Mutations in a minibinder against ribonuclease P protein component

The target was the ribonuclease P protein component from Thermodesulfobacteriaceae.

Target sequence: MSSLKKEGLSSKERLTLNKDFKRVFKEGKKIWVGRHLLIIYCPNQLGLRRLGLVVSGKIGKAVERNKVKRLLRELFRKNKELFPEGVDLIMIPHPNLKNLSYGELLELVRKNLSSGRNRNLNAEKTFA

Starting binder sequence: QSIYERIDEALDALADALEEEHGEFVEEEGEDEDEYFITPYIGENDPAFEPYMELIRLQDELEELENQ

This is the structural model for those sequences.
């Protein structure tokens, strides 16, 4: 894994500044991956994708949190083509994400990114 | 207020809590290649904790509505 880690997620691909997290939270488009993951993204002017993660103690102990972080970094690193170019992405895992394998997570993400998953939810949410 | 508006409000509160409170961010560091990947860690005493928990609760509510 060491060589893939350097190739897929350099320091330039990491979202680290509080102002950038704030911008994405406030302005970003939201993609819901069931009840496991929220992905929020917002265009940047940098020509590359950057990833930020928000992880809470509610997910579990350190080993469980590290599993979740690793799953999300691998998802981003190995599947950059699923995400728009030139965006800042924030991934916010639900605590139940720790119960998924990488393959299960990838299938859910692909389903929610490539389908019309958000098309009728707005009508339902306005009625709720 | 729609569930999506409540989610947006939780995200706004999360953003405000993260910016305001973290002049020195409490970060989790690992031993692997990602030790320099600074990830906000939200403990229960962090001002971002309640907005984070609200977001998690709203995710569950949204899923329940979709399954009905």
């Amino acid at each position: 894994m060491s060589s893939l880690k350097k190739e897929g997620l350099s320091s330039k691909e990491r979202l680290t500044l509080n102002k950038d997290f704030k911008r994405v939270f406030k302005e970003g488009k939201k993609i819901w991956v069931g009840r496991h993951l929220l992905i929020i993204y917002c265009p940047n002017q940098l020509g590359l994708r950057r990833l930020g993660l928000v992880v809470s103690g509610k997910i579990g102990k350190a080993v469980e949190r590290n599993k979740v972080k690793r799953l999300l970094r691998e998802l981003f690193r190995k599947n950059k083509e699923l995400f728009p170019e030139g965006v800042d992405l924030i991934m916010i895992p639900h605590p139940n994400l720790k119960n998924l394998s990488y393959g299960e997570l990838l299938e859910l993400v692909r389903k929610n990114l490539s389908s019309g998953r958000n098309r009728n939810l707005n009508a339902e949410k306005t009625f709720a | 207020q729609s569930i999506y508006e409540r989610i947006d409000e939780a995200l706004d509160a999360l953003a405000d809590a993260l910016e305001e409170e973290h002049g020195e961010f409490v970060e989790e560091e690992g031993e692997d290649e990602d030790e320099y990947f600074i990830t906000p860690y939200i403990g229960e005493n962090d001002p971002a904790f309640e907005p984070y928990m609200e977001l998690i609760r709203l995710q569950d509510e949204l899923e329940e509505l979709e399954n009905q």

All structures and binding effects described here were computed, and none was measured in a laboratory.

Step 1. Judged against the starting design, the first incumbent, F37I with I56L was predicted to confer diminished binding. Binder Phe37, in the second strand, had packed against target Leu9, Arg14 and Leu51, and binder Ile56, in the second helix, against target His94 and Pro95. The variant could not be placed reliably, leaving the cause unresolved.

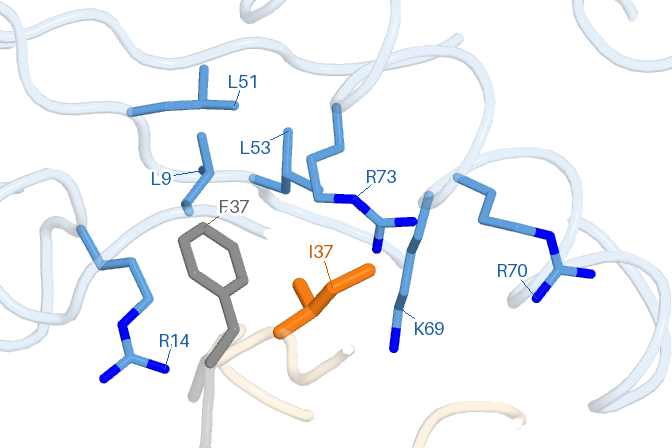
F37I near target Leu9, Arg14 and Leu51, with the old side chain gray, the new one orange and target residues blue. Each close-up shows one of several predicted models, with close polar atoms joined by dashes; the description keeps to bonds found in a majority of the models.

Step 2. In the L11Y/L14I/E19Q variant, predicted recognition was poorer than in the incumbent. Both leucines, in the binder's first helix, had rested on target Phe25, while binder Glu19 had paired with target Lys22. No dependable pose emerged, but altered packing and the lost charge were plausible costs.

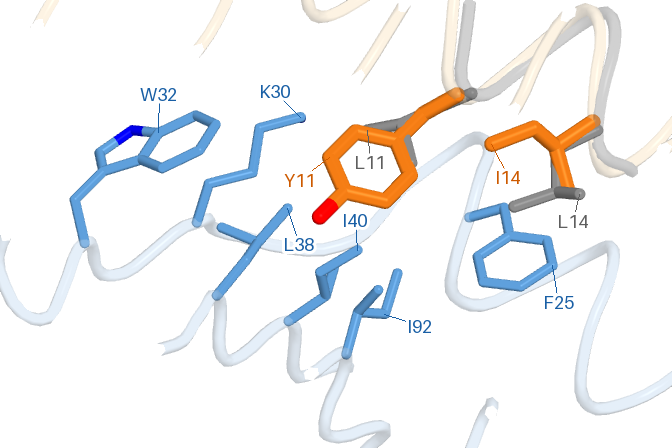
L11Y and L14I, laid onto the earlier pose, near target Phe25, Lys30 and Ile40.

Step 3. As a variant of the incumbent, F25Y/E33Q was predicted to bind about equally well and was not retained. In the binder's first strand, Phe25 had grazed target Asn18, and tyrosine grazed Thr16 as well. Binder loop position 33 made no lasting contact with either side chain. Such peripheral positions apparently mattered little.

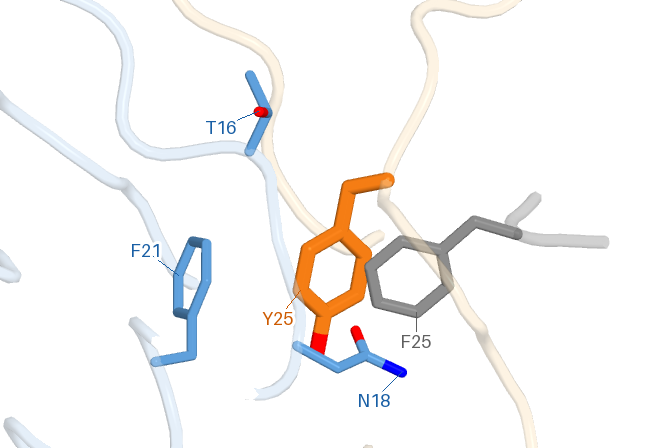
F25Y near target Thr16 and Asn18, with the old binder laid onto the new pose.

Step 4. Against the incumbent, T39M with Y41Q conferred essentially no change in predicted binding and was set aside. Binder Thr39 had touched target Leu53, Val55 and Lys69; in a shifted pose, methionine met target Phe21 and formed a backbone hydrogen bond with Leu53. Binder Gln41 kept the tyrosine's contact with target Arg65 but not Gly57. Gains and losses may have cancelled.

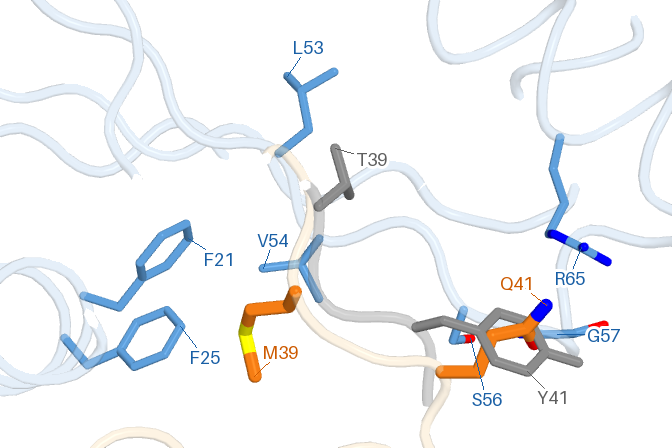
Y41Q and T39M near target Phe21, Leu53, Gly57 and Arg65.

Step 5. In the E28Y/I56S variant, modelled recognition was poorer than in the incumbent. Binder Glu28 had formed salt bridges with target Arg65 and Lys69, which tyrosine cannot make, and serine offered less nonpolar surface than isoleucine for target His94 and Pro95. Either might have mattered, but the variant's placement was too uncertain to tell.

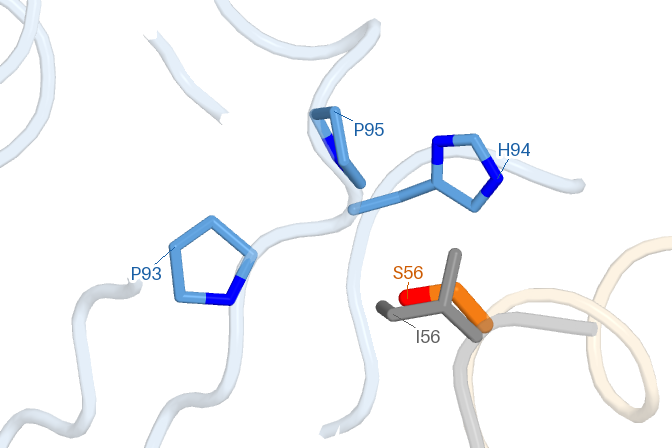
I56S near target Pro93, His94 and Pro95.

Step 6. L11E/D12P was predicted to be a weaker binder than the incumbent, and its pose was unresolved. Glutamate introduced a charge where binder Leu11 had packed against target Phe25, Lys30 and Ile40. Binder Asp12 had only brushed target Lys26, but a proline there could have disrupted the first helix.

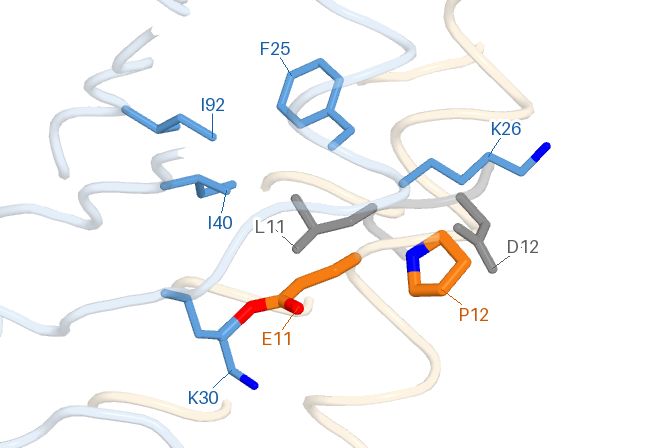
L11E and D12P near target Phe25, Lys26, Lys30 and Ile40.

Step 7. Judged against the incumbent, E27Y, F37I and P40V conferred greatly improved predicted binding and were carried forward. The pose shifted, and binder Tyr27 reached target Leu17, whereas glutamate had lacked a steady partner. Binder Ile37 kept target Leu51 but exchanged Leu9 and Arg14 for Arg73 and Phe76. Binder Val40 added a backbone hydrogen bond with target Leu53 to that with Val55. Valine supplies the amide hydrogen that proline lacks, which probably helped the strands pair, although no mutation was isolated. F37I had also appeared in step 1, so its value could not be read from either combination.

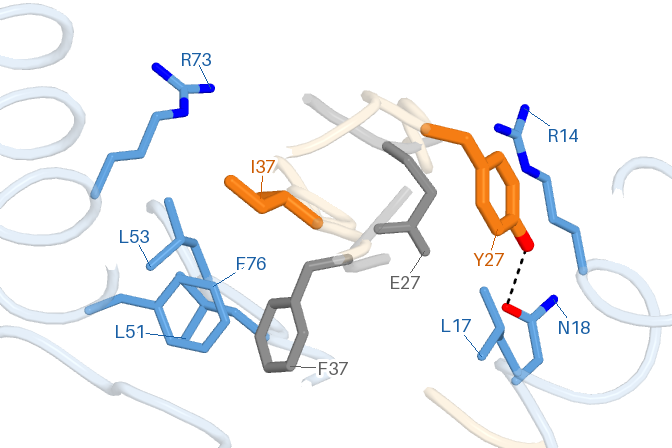
F37I and E27Y near target Leu17, Leu51, Arg73 and Phe76, with the old binder laid onto the new pose.

Step 8. In the I7V/L11K/D16N variant, predicted recognition was far poorer than in the incumbent. Binder Val7 kept the contact with target Trp32 and added Lys30. Binder Lys11 still lay on target Phe25, but brought a positive charge close to target Lys30, while binder Asn16 lost the aspartate's salt bridge with target Lys22. Both charge changes probably suited this basic surface poorly.

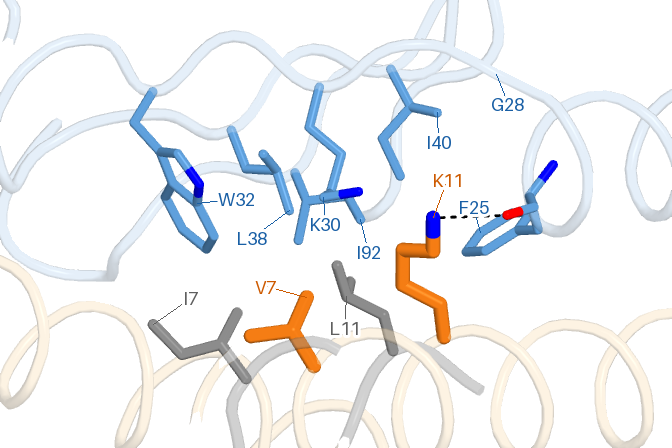
L11K and I7V near target Phe25, Lys30 and Trp32.

Step 9. V26E/I38L was predicted to be a stronger binder than the incumbent and replaced it. Binder Val26, in the first strand, had made no steady contact, whereas glutamate formed a salt bridge with target Lys69. Binder Leu38 preserved the isoleucine's packing against target Leu17 and Phe21 and its backbone bonds with Leu51 and Leu53. The new charge pair was the more visible explanation, but was not tested alone.

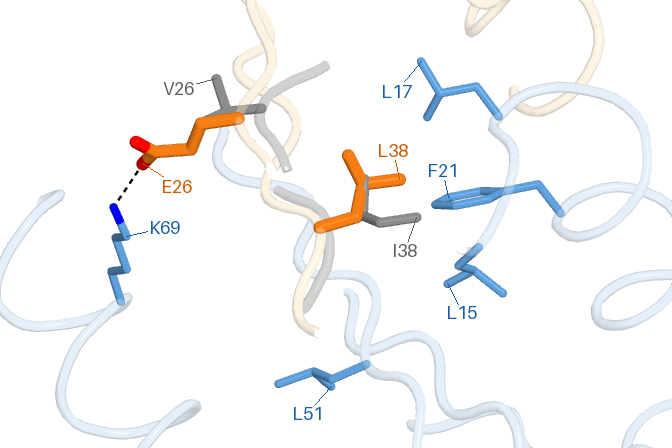
I38L and V26E near target Leu17, Phe21, Leu51 and Lys69.

Step 10. Relative to the incumbent, Q59G with D60E conferred improved predicted binding, and both were kept. Binder Gly59 largely gave up the glutamine's packing against target Trp32, which binder Leu55 now touched. Binder Glu60 retained the aspartate's hydrogen bond with target His94 and added packing and a salt bridge with Arg35. The longer acid may have spanned both partners, though the glycine's share was unknown.

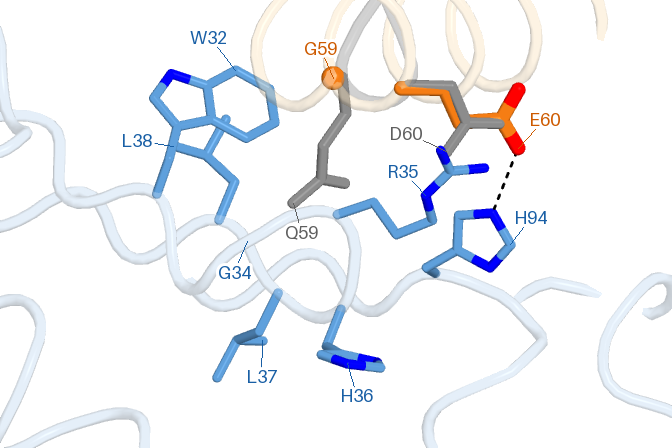
Q59G and D60E near target Trp32, Arg35 and His94.

Step 11. In the L38N/Y52F/L55Y variant, computed recognition was far poorer than in the incumbent. The pose moved, and binder Asn38 hydrogen-bonded to the backbone of target Leu15 but lost the Phe21 packing and the backbone bond with Leu51. Binder Phe52 lacked the tyrosine's hydrogen bond to the backbone of target Pro93, and binder Tyr55 lost target Ile92. Strand and helix both seemed less well seated.

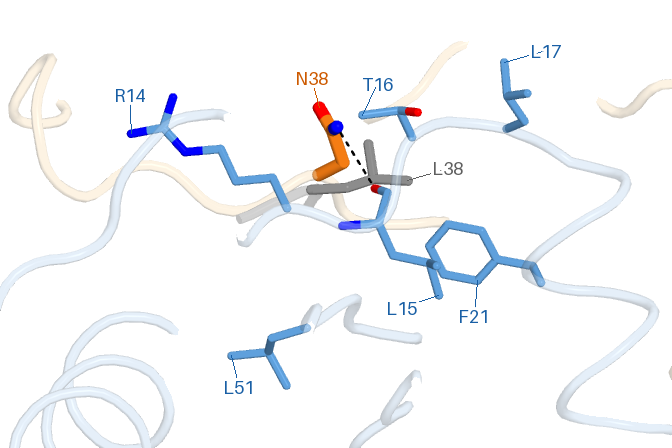
L38N near target Leu15, Phe21 and Leu51.

Step 12. A15W/E35S/Y52R was predicted to be a much weaker binder than the incumbent. Binder Trp15 added contacts with target Asn18 and Phe21. However, binder Ser35 reduced the glutamate's salt bridges with target Arg49 and Lys80, and its Phe76 packing, to a hydrogen bond with Lys80. Binder Arg52 still bonded to target Pro93 but left Ser56. These losses may have outweighed the added packing.

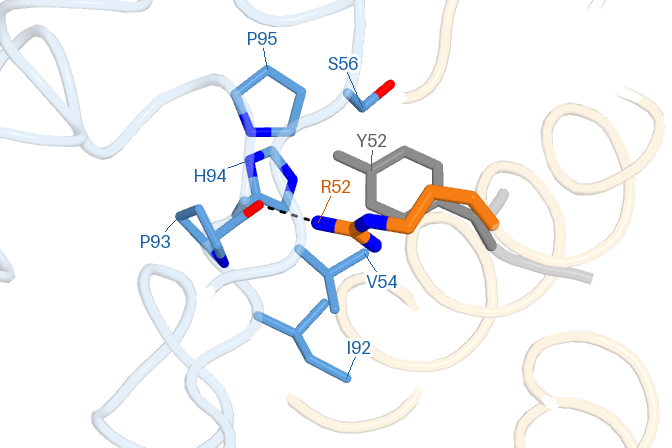
Y52R near target Ser56, Ile92 and Pro93.

Step 13. Judged against the incumbent, E35L with V40L conferred diminished predicted binding. Binder Leu35 packed against target Phe76 and Arg77 but could not pair with Arg49 or Lys80. Binder Leu40 kept the backbone bonds with target Leu53 and Val55, making the missing acid the likelier cause.

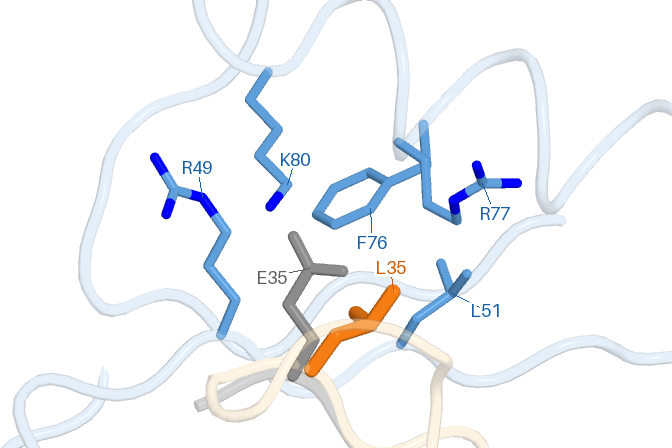
E35L near target Arg49, Phe76, Arg77 and Lys80.

Step 14. In the I42K/E64L variant, predicted recognition fell far below the incumbent's. In a shifted pose, binder Lys42 kept the backbone bond with target Gly57 but lost that with Val55 and the isoleucine's packing against Val54. Binder Leu64 forfeited a salt bridge with target Arg35. Loosened strand pairing and reduced charge complementarity could both have contributed.

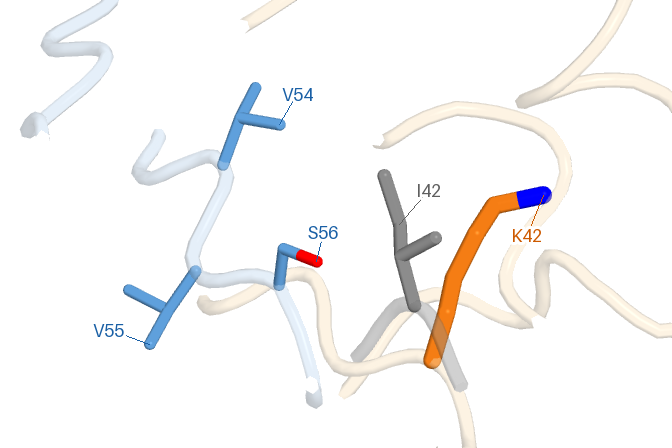
I42K near target Val54, Val55 and Ser56.

Step 15. L14R/E60Q was modelled as a much weaker binder than the incumbent. Arginine put a charge where binder Leu14 had met target Phe25, and glutamine removed the charge that had paired binder Glu60 with target Arg35. Without a trustworthy pose, neither could be singled out.

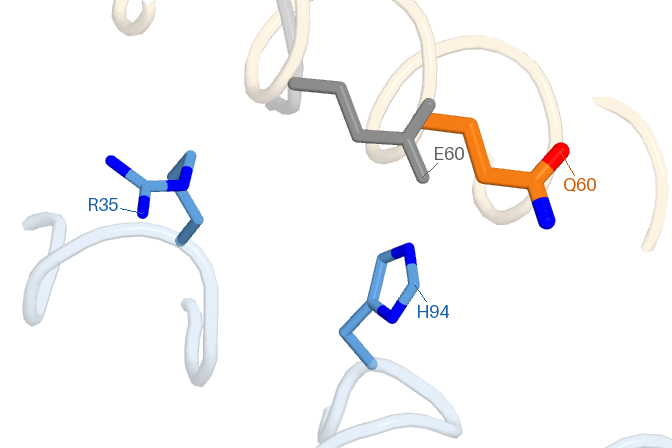
E60Q near target Arg35 and His94.

Step 16. Against the incumbent, L11R, D16E and L62F were predicted to confer diminished binding. Binder Glu16 preserved the salt bridge with target Lys22, and binder Phe62 added target Arg117 to its Trp32 contact. Binder Arg11 kept the leucine's packing partners and hydrogen-bonded to the backbone of target Phe25, but approached target Lys30, suggesting repulsion as in step 8.

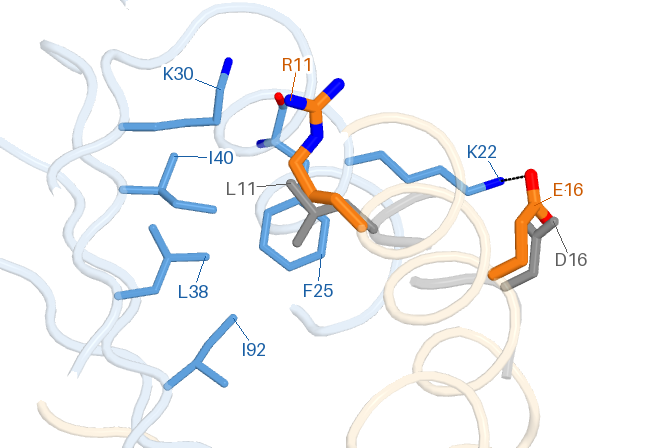
L11R and D16E near target Lys22, Phe25 and Lys30.

Step 17. In the L38Y/E60L/L62M variant, expected recognition was far poorer than in the incumbent. Binder Tyr38 kept its backbone bonds and packed against target Leu17 as well as Phe21, and binder Met62 stayed on target Trp32. Binder Leu60 still touched target Arg35 and His94, but without the salt bridge or hydrogen bond, the most apparent liability.

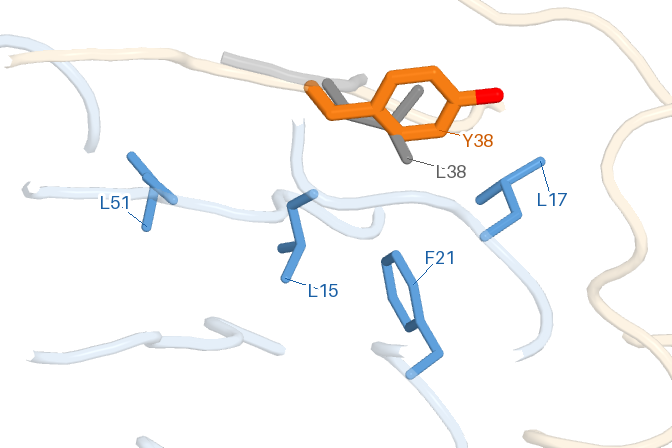
L38Y near target Leu17, Phe21 and Leu51.

Step 18. A15V/E21H/E35D was predicted to be a weaker binder than the incumbent. Binder Val15 added a contact with target Phe21, binder His21 reached from its loop to target Leu17, and binder Asp35 kept both salt bridges. Binder Asp16 lost its pairing with target Lys22, but the contacts offered no clear explanation.

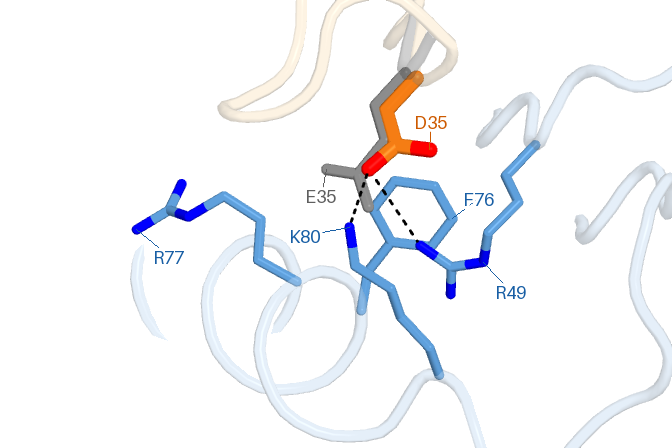
E35D near target Arg49, Phe76 and Lys80.

Step 19. Judged against the incumbent, I37L with E63V conferred diminished predicted binding. Binder Leu37 touched target Leu51 and Arg73, as isoleucine had. Binder Val63 still packed against target Gly34 and Arg35 but lost the glutamate's salt bridge and hydrogen bond with Arg35, which plausibly accounted for the decline.

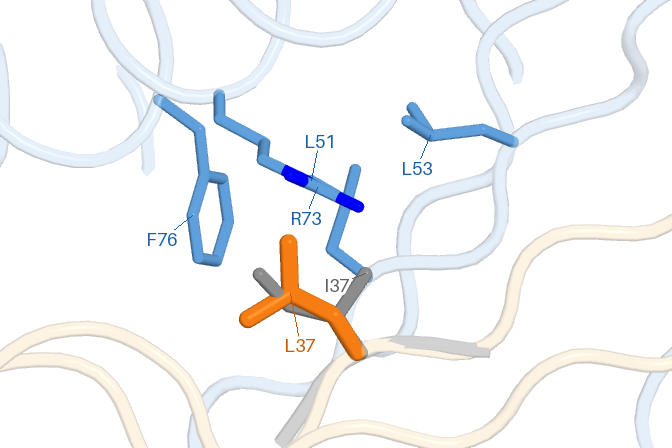
I37L near target Leu51, Arg73 and Phe76.

The best design was the incumbent from step 10, which carried V26E, E27Y, F37I, I38L, P40V, Q59G and D60E and was predicted to bind far better than the starting design.

Final binder sequence: QSIYERIDEALDALADALEEEHGEFEYEEGEDEDEYILTVYIGENDPAFEPYMELIRLGEELEELENQ

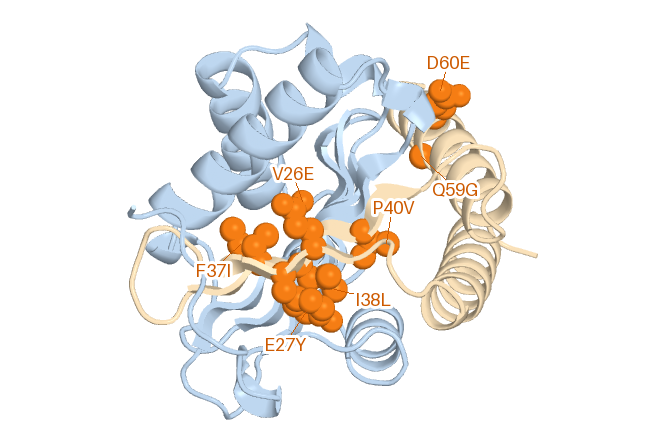
The final complex, with the target pale blue, the binder pale orange and side chains that differ from the start as orange spheres.

The predictions favored a binder strand paired along the target's backbone from Arg49 to Gly57, with Ile37, Leu38, Val40 and Ile42 supplying nonpolar side chains and no proline at position 40. They also favored nonpolar helix faces: binder Leu11 and Leu14 on target Phe25, Leu55 on target Trp32 and Ile92, and Ile56 on target His94 and Pro95. Binder Tyr52 combined packing with a hydrogen bond to target Pro93.

Around this core, the predictions favored acids facing the target's basic residues: binder Asp16 at Lys22, Glu26 at Lys69, Glu35 at Arg49 and Lys80, and Glu60, Glu63 and Glu64 at Arg35. Because mutations always came in groups, these individual preferences remained inferences. The changes to avoid, as modelled, were removing those acids, even when packing survived, and placing positive charge at the nonpolar positions, particularly binder position 11 beside target Lys30.